# Recognition of an LppX_LprAFG lipoprotein by a nanobody

A tryptophan on a β-strand is the most distinctive residue of this site on the LppX_LprAFG lipoprotein from Micromonosporaceae. The strands, helices and loops around it present a mixture of aliphatic, polar and charged side chains.

Target sequence: MAGCTDPSTGGPSTSTTPTKTPTAELADAASRLKNDTFKMTMTIKIDTTDARLDGAMDPTQKIGAFTATTQRNGGTSTIEWRILDTVVYLKSSTPSLASNKDKPWRRVSPAEAGSLAEGFDGAKMANPLTQAVSVQRTSARHFTGTFSTAAVATALSLPTPSTSSGATTAPTVAFTADLDDQGRLTRYHLDVPRTKGGTYPLDLAYSDFGTPVTVQAPPAEQIAGTR

Starting nanobody (VHH) sequence: EVQLVESGGGLVQPGGSLRLSCAASGFTFSKYAMSWVRQAPGKGLEWIGRIRSVSLTDYNPSLKSLVTISRDNSKNTLYLQMNSLRAEDTATYYCAKHEFVAPLSYLDTEMDYWGQGTTVTVSS

The predicted pose of the binder on its target:
């Protein structure tokens, strides 16, 4: 009979292992995005416009490729971006943004390229999760909580809300988040405060972690002059 | 506090040209799309055009050949150049800030702050 148990290693009560706090789990998930490649989808409804942004990004190298599709008044338009560190290109199906038919790509001016590229940084958009005011786990992989409004404004490069008496800006912003079974951030929702009052929903999804991202400049013959 | 101050209006003869300025303060000017809007006496607001945070412009198609919008981010100033002016261009001209930075600035969003306007009169 070889049924010896080793009481020195495990006793019968050993099934409980400390888990990370919900706050630590979300902070770790957000921090991993800063050093990982991913695909992302962002969905926005603002006023009469529905928009979806699809792309892939390497935040470390500051490269990414994105396509926005917008729906307004029954029409659909697309805008494509290619971000190569400090150089940004865009291409639009909307005639008012296009330079001309034969050269559909436009290079963003060097003075503005960095700021535009930063606005697409999906890892930066998740930074508020590292500073959550409160976090609750509501199921194995679903979380709710709040951020400070200031942290959201910083992450999204919004104007700082007025702090004077009589201000209508809420001090915190509600969020939800989902992790996969490896603790990676897969879904992230927040209601972003608008400067003029009210909110708009911002929904992000992340996937394909660790897949290499490559981005190429458009063919030179398809690029309009600067401006 | 966001402030937008237009200048450069006045009386101009038909066929003439005029350049309006808008001095901006209280926000990071280079990150925001800006618009020019006008209102002729007794009429509603007419959007002239928009310059986005990446120096991309789009115009009201009916005014596209008559106007040029530009910006100098080092001076926090927005400009409207108008050429071949006509009596129907008589209006109060406003600059306005759009609410969002990129990538949201590529959406048609509302303008959240407006200047007081500068008046242009096109008359013999």
């Amino acid at each position: 009979m070889a049924g010896c148990t080793d009481p020195s290693t495990g006793g019968p009560s050993t099934s409980t292992t400390p888990t990370k706090t919900p706050t630590a789990e979300l902070a770790d998930a957000a921090s991993r995005l800063k050093n990982d490649t991913f695909k992302m989808t962002m969905t926005i409804k603002i006023d009469t416009t529905d928009a979806r942004l699809d792309g892939a990004m390497d935040p470390t190298q500051k490269i990414g490729a994105f396509t926005a599709t917008t729906q307004r008044n029954g029409g659909t338009s697309t805008i494509e971006w290619r971000i190569l560190d400090t150089v940004v290109y865009l291409k639009s199906s909307t005639p008012s943004l296009a330079s001309n038919k034969d050269k559909p790509w436009r290079r963003v001016s060097p003075a503005e390229a960095g700021s535009l590229a930063e606005g697409f940084d999906g890892a930066k958009m998740a930074n508020p999760l590292t500073q959550a005011v409160s976090v609750q786990r509501t199921s194995a992989r679903h979380f709710t909580g709040t951020f400070s409004t200031a942290a959201v404004a910083t992450a999204l490069s919004l104007p700082t809300p007025s702090t004077s008496s009589g201000a209508t800006t809420a001090p915190t912003v509600a969020f939800t988040a989902d992790l996969d079974d490896q603790g990676r951030l897969t879904r992230y929702h927040l209601d972003v405060p608008r400067t003029k009052g009210g909110t708009y929903p911002l929904d992000l999804a992340y996937s394909d972690f660790g897949t290499p991202v490559t981005v190429q400049a458009p063919p030179a013959e398809q690029i309009a002059g600067t401006r | 506090e966001v402030q937008l101050v237009e200048s450069g209006g006045g009386l101009v003869q038909p066929g003439g040209s005029l350049r309006l300025s808008c001095a901006a303060s209280g926000f990071t000017f280079s990150k925001y799309a800006m618009s020019w809007v006008r209102q002729a006496p007794g009429k509603g607001l007419e959007w002239i055009g928009r310059i986005r945070s990446v120096s991309l412009t789009d115009y009201n198609p009916s005014l596209k050949s008559l106007v040029t919008i530009s910006r100098d981010n080092s001076k926090n100033t927005l400009y409207l150049q108008m050429n071949s002016l006509r009596a129907e261009d008589t209006a109060t001209y406003y600059c306005a800030k759009h609410e969002f930075v990129a990538p949201l600035s590529y959406l048609d969003t509302e303008m959240d702050y407006w200047g007081q306007g500068t008046t242009v009169t096109v008359s013999s």

All structures and binding outcomes described here were computed, and none was measured in an experiment. Residues are numbered sequentially along each chain, not by an antibody scheme.

1. Changing S to N at position 55, in CDR2, left the modelled interaction about as strong as before. Serine had hydrogen-bonded to target E112, whereas asparagine only grazed target R106. New packing of binder L56 against target I79 and L97 may have compensated. The starting design remained the running best.

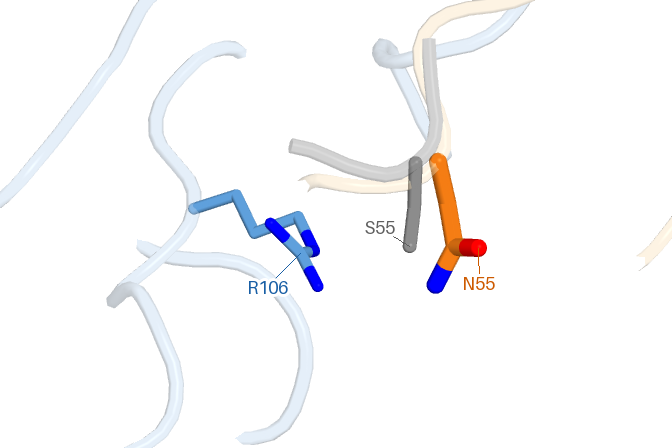
S to N at position 55 near target R106, with the old side chain in gray, the new one in orange and target residues in blue. Only one of the repeated predictions is pictured each time, with dashes for its possible hydrogen bonds; the text goes by what most predictions agree on, which may be fewer bonds.

2. The edit Y to G at position 106, in CDR3, was predicted to be harmless. The ring had rested on target I79, W81 and L116, and glycine scarcely reached I79. The nanobody shifted and its L107 settled against target A68 and I79, perhaps offsetting the loss. The edit was not kept.

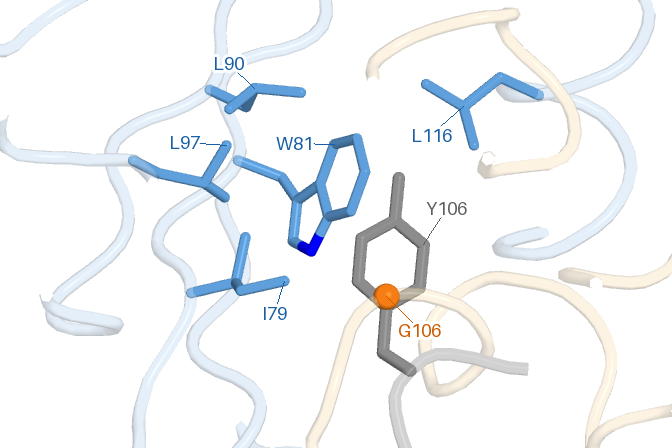
Y to G at position 106, with target I79, W81 and L116.

3. A mutant combining L to D at position 107, E to M at position 110 and D to G at position 112 was expected to be a far weaker binder. In the running best, these CDR3 residues had respectively packed on target A51, lain against the like-charged target D47 and brushed target T195. The mutant could not be placed reliably and was dropped. Burying a carboxylate in place of leucine was one plausible cost, but no edit was isolated.

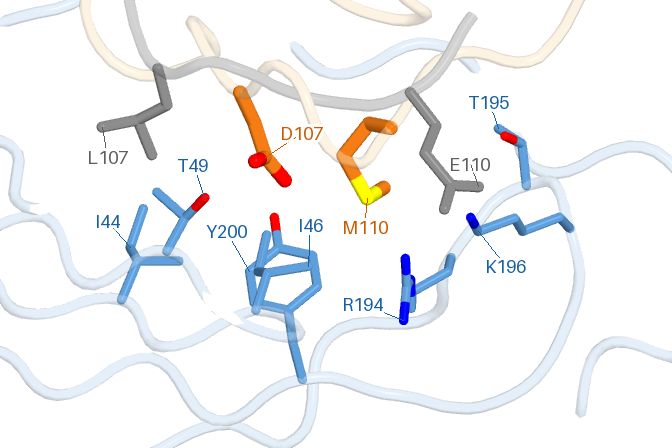
L to D at position 107 and E to M at position 110, with target I44, I46 and R194.

4. With S to Y at position 55, Y to R at position 106 and E to Y at position 110, the modelled interaction became much weaker. The original residues had engaged target E112, the nonpolar patch around target W81, and target D47. No dependable pose emerged to show what replaced those contacts or which edit was responsible, and the starting design stood.

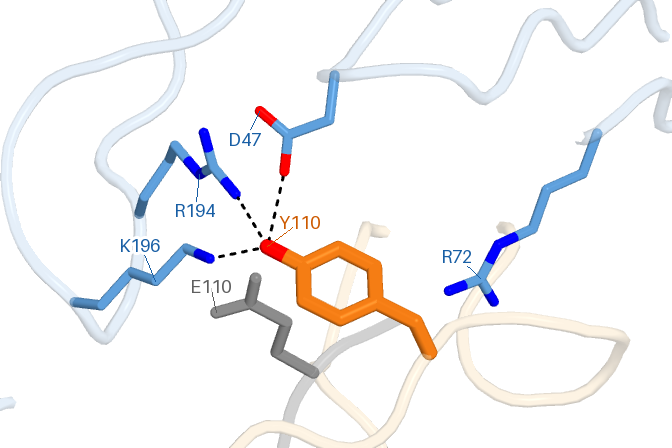
E to Y at position 110, with target D47, R72, R194 and K196.

5. Editing Y to K at position 106 made little difference to predicted binding. Lysine lost target I79 and W81 but kept L116 and reached F120, presumably through its methylene chain. In the shifted pose, binder E99 gained a salt bridge to target K196, while binder F100 left target I46 and Y200 for L158. The running best was unchanged.

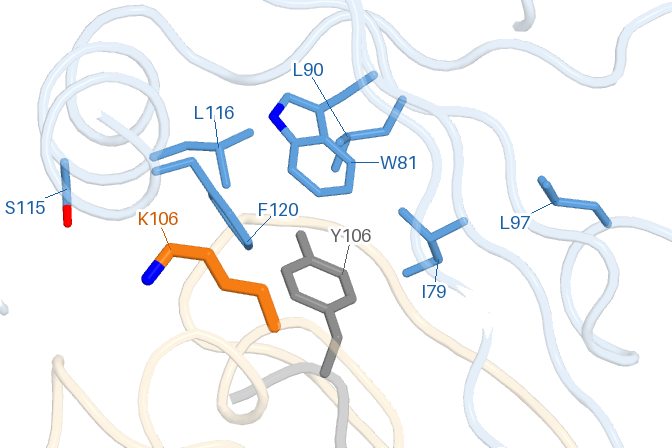
Y to K at position 106, with target W81, L116 and F120.

6. Together, T to P at position 28, F to L at position 100 and L to M at position 107 made the modelled interaction far stronger. In CDR1, proline met target S157, where threonine had lacked a steady partner. In CDR3, leucine preserved the packing on target I46 and Y200, and methionine exchanged target A51 for a broader strand surface at A68, T69, T70 and I79. The pose moved, pairing the backbones of binder G26 and target T160. Methionine's flexibility may have suited that surface, but the credit belonged to the set, which became the running best.

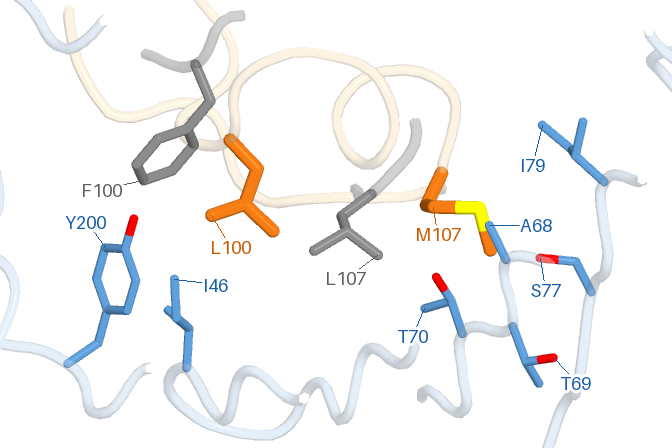
L to M at position 107 and F to L at position 100, with target I46, A68, T70, I79 and Y200.

7. The edit P to Q at position 103, in CDR3, was predicted to be harmful. Proline had nestled against target W81, G119 and F120, of which glutamine retained only F120. Nearby, binder L100 and L104 lost target I46 and M42, respectively. A flexible amide probably fitted this aromatic niche less well than a compact nonpolar ring, and proline stayed.

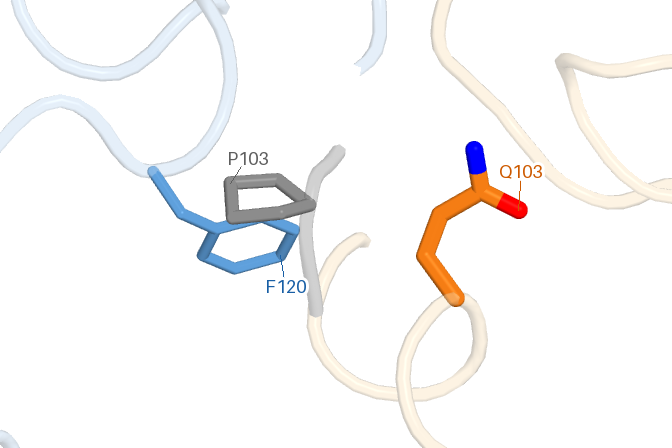
P to Q at position 103, with target F120.

8. Changing M to Y at position 107 weakened the modelled interaction. Tyrosine held target A68 and T70 and added A51, but gave up T69 and I79. A rigid ring seemed less able to follow the strands than an unbranched thioether, and methionine was retained.

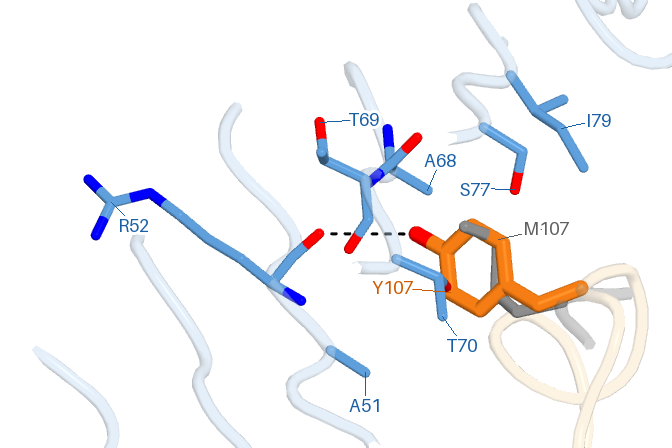
M to Y at position 107, with target A51, A68, T69, T70 and I79.

9. The mutant with L to F at position 104, in CDR3, was expected to be a stronger binder. Phenylalanine kept leucine's contacts with target M42 and I44 and extended to A51 and R52. The larger ring apparently filled space along the strands that leucine had left open. This mutant became the running best.

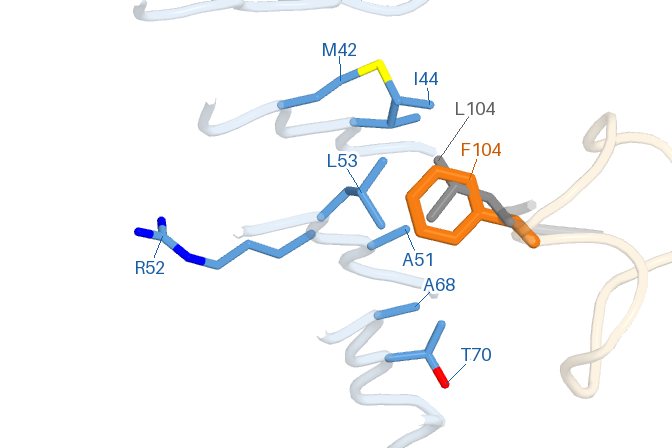
L to F at position 104, with target M42, I44, A51 and R52.

10. Reverting P to T at position 28, F to L at position 104 and M to L at position 107 gave a weaker modelled interaction. Threonine let go of target S157, binder L104 withdrew to target M42 and I44, and binder L107 touched only target T70. Since undoing the preceding gain could itself explain a decline, the shares of the other reversions remained uncertain. None was adopted.

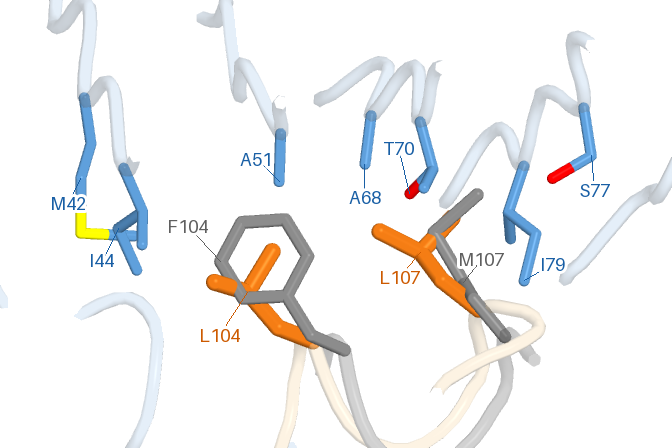
M to L at position 107 and F to L at position 104, with target M42, I44, T70 and I79.

11. The edit G to F at position 26, in CDR1, was predicted to be harmless. Both residues made the same backbone-to-backbone hydrogen bond with target T160, an interaction that requires no side chain. The ring found no partner of its own and was not carried forward.

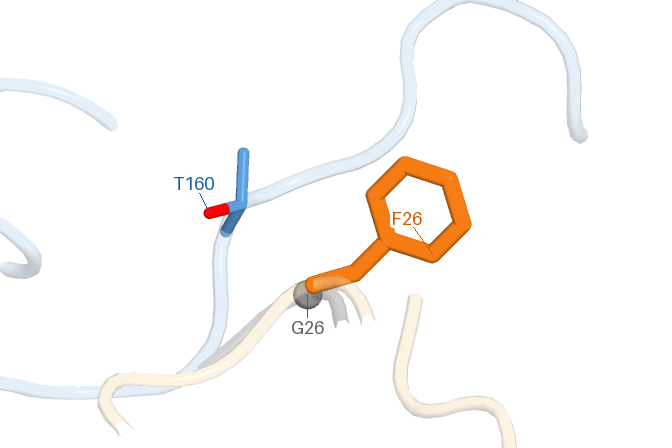
G to F at position 26, with target T160.

12. After the charge reversal D to R at position 112, predicted binding was essentially level. Aspartate had only skirted target T195 and K196. Arginine packed on target I46 and formed a salt bridge with D47, but approached the target's positive R194, which lost its salt bridge to binder E99. Gains and costs may have cancelled, and the running best kept aspartate.

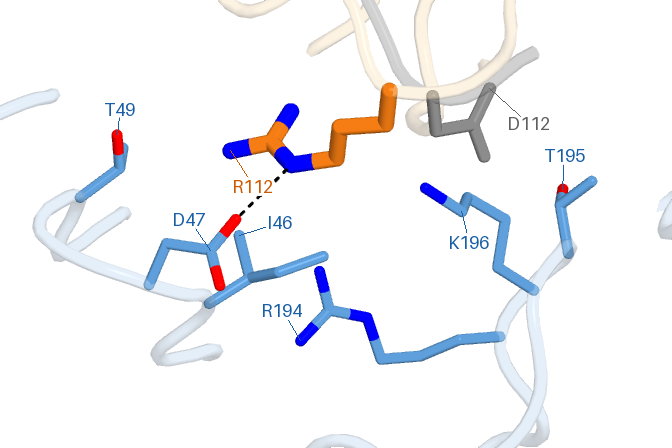
D to R at position 112, with target I46, D47 and R194.

13. The combination of F to V at position 27, P to E at position 103 and D to R at position 108 was predicted to be very harmful. Valine lost the CDR1 contact with target P159. Glutamate kept target G119 but lost L53, W81 and F120, while binder position 108 stayed at the fringe of target R72. The pose shifted, breaking hydrogen bonds to target E112 and S157. Charge at the aromatic niche was a likely contributor, though not separable from the other edits, and the mutant was discarded.

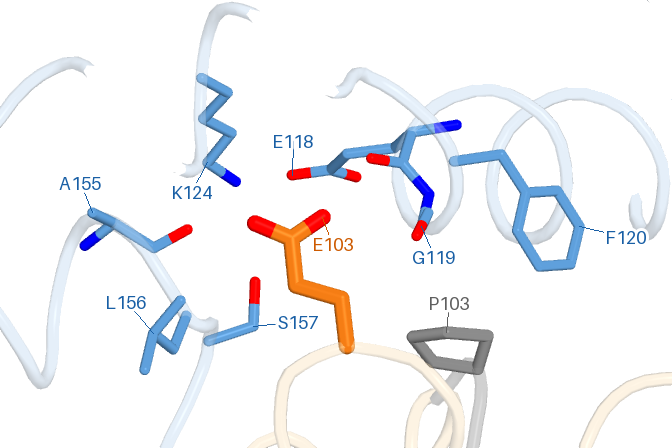
P to E at position 103, with target E118, G119 and F120.

14. With Y to M at position 106, the modelled interaction grew weaker. Methionine kept target W81 and reached I79 but lost L90 and L116, and the hydrogen bonds from CDR2 to target E112 rearranged. Glycine and lysine had been tolerated here in the starting design, so the ring's value seemed to depend on the surrounding loop and pose. Tyrosine stayed.

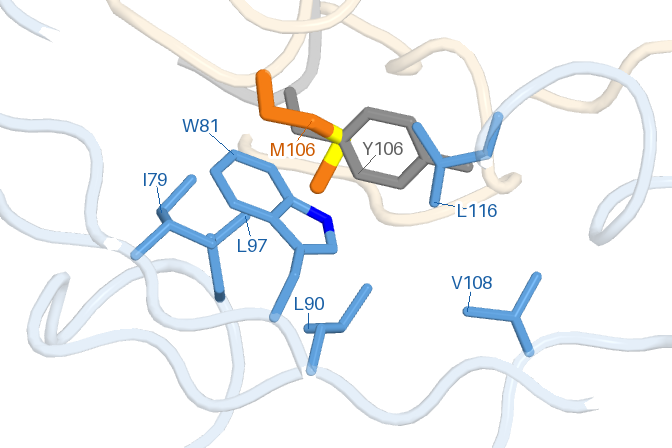
Y to M at position 106, with target I79, W81, L90 and L116.

15. Changing P to S at position 103 was expected to give a weaker binder. Serine hydrogen-bonded to the backbone of target L156 but surrendered the packing on L53, W81, G119 and F120. As with glutamine, a polar group appeared to be a poor exchange for proline's nonpolar surface and backbone restraint. The edit was set aside.

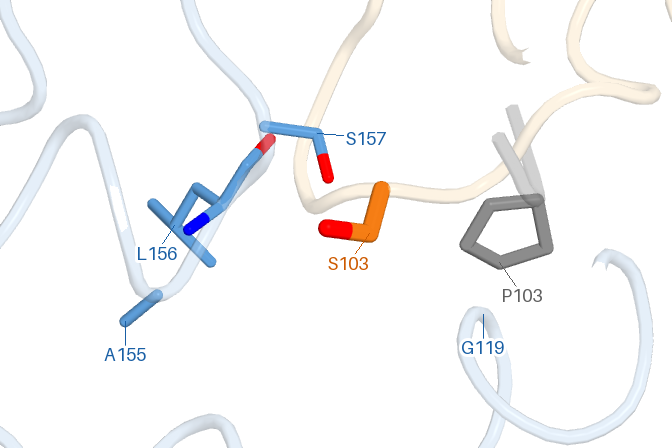
P to S at position 103, with target G119 and L156.

16. A mutant carrying R to H at position 52, D to G at position 58 and D to N at position 112 had a weaker modelled interaction. In CDR2, histidine hardly reached target L97, on which arginine had packed, and position 58 remained peripheral. Binder N112 gained a backbone hydrogen bond with target K196, but binder L56 also lost target L97, and CDR1 lost hydrogen bonds to target S157 and T160. These losses could not be assigned to one edit, and none of the three was kept.

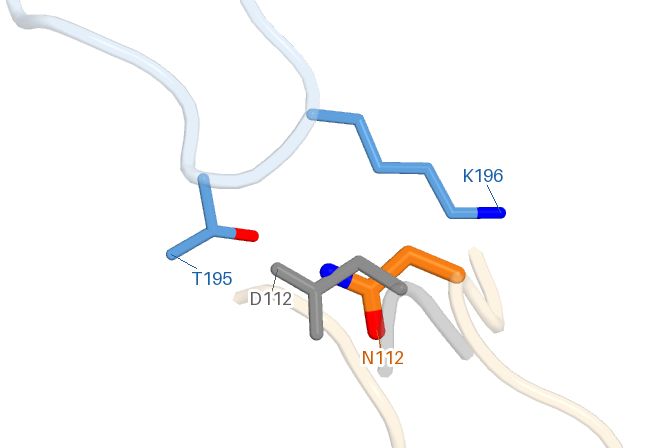
D to N at position 112, with target T195 and K196.

The overall best was mutant 9, expected to be a far stronger binder than the starting design, with a confidently predicted interface. It carried T to P at position 28, F to L at position 100, L to F at position 104 and L to M at position 107.

Final sequence: EVQLVESGGGLVQPGGSLRLSCAASGFPFSKYAMSWVRQAPGKGLEWIGRIRSVSLTDYNPSLKSLVTISRDNSKNTLYLQMNSLRAEDTATYYCAKHELVAPFSYMDTEMDYWGQGTTVTVSS

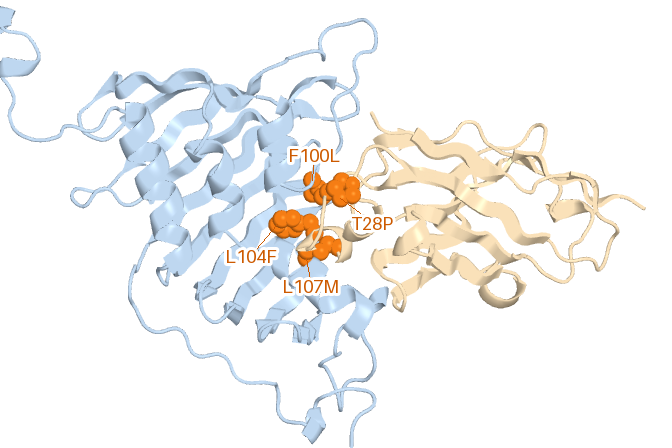
The whole final complex, with the target in pale blue, the binder in pale orange and side chains that differ from the start as orange spheres.

Against this target, the predictions favored a nonpolar CDR3 core of closely matched shapes. At binder position 103 they preferred proline, against target L53, W81, G119 and F120. At 104 they preferred phenylalanine, spanning target M42, I44, A51 and R52, and at 107 a flexible methionine, lying across target A68 to T70, T78 and I79. With these in place, tyrosine at 106 was favored over methionine beside target W81, L90 and L116.

Around that core, the favored model had CDR1 following target S157, P159 and T160, and CDR2 packing on target L97 and hydrogen-bonding to E112. Binder K31, E99 and E110 formed salt bridges with target E118, R194 and R72, respectively. Extra bulk at binder position 26 and a new salt bridge from 112 brought no predicted gain. The predictions argued against polar residues at 103, tyrosine at 107, the smaller leucine at 104 and, less certainly because they appeared only in combined edits, acidic side chains at 103 or 107.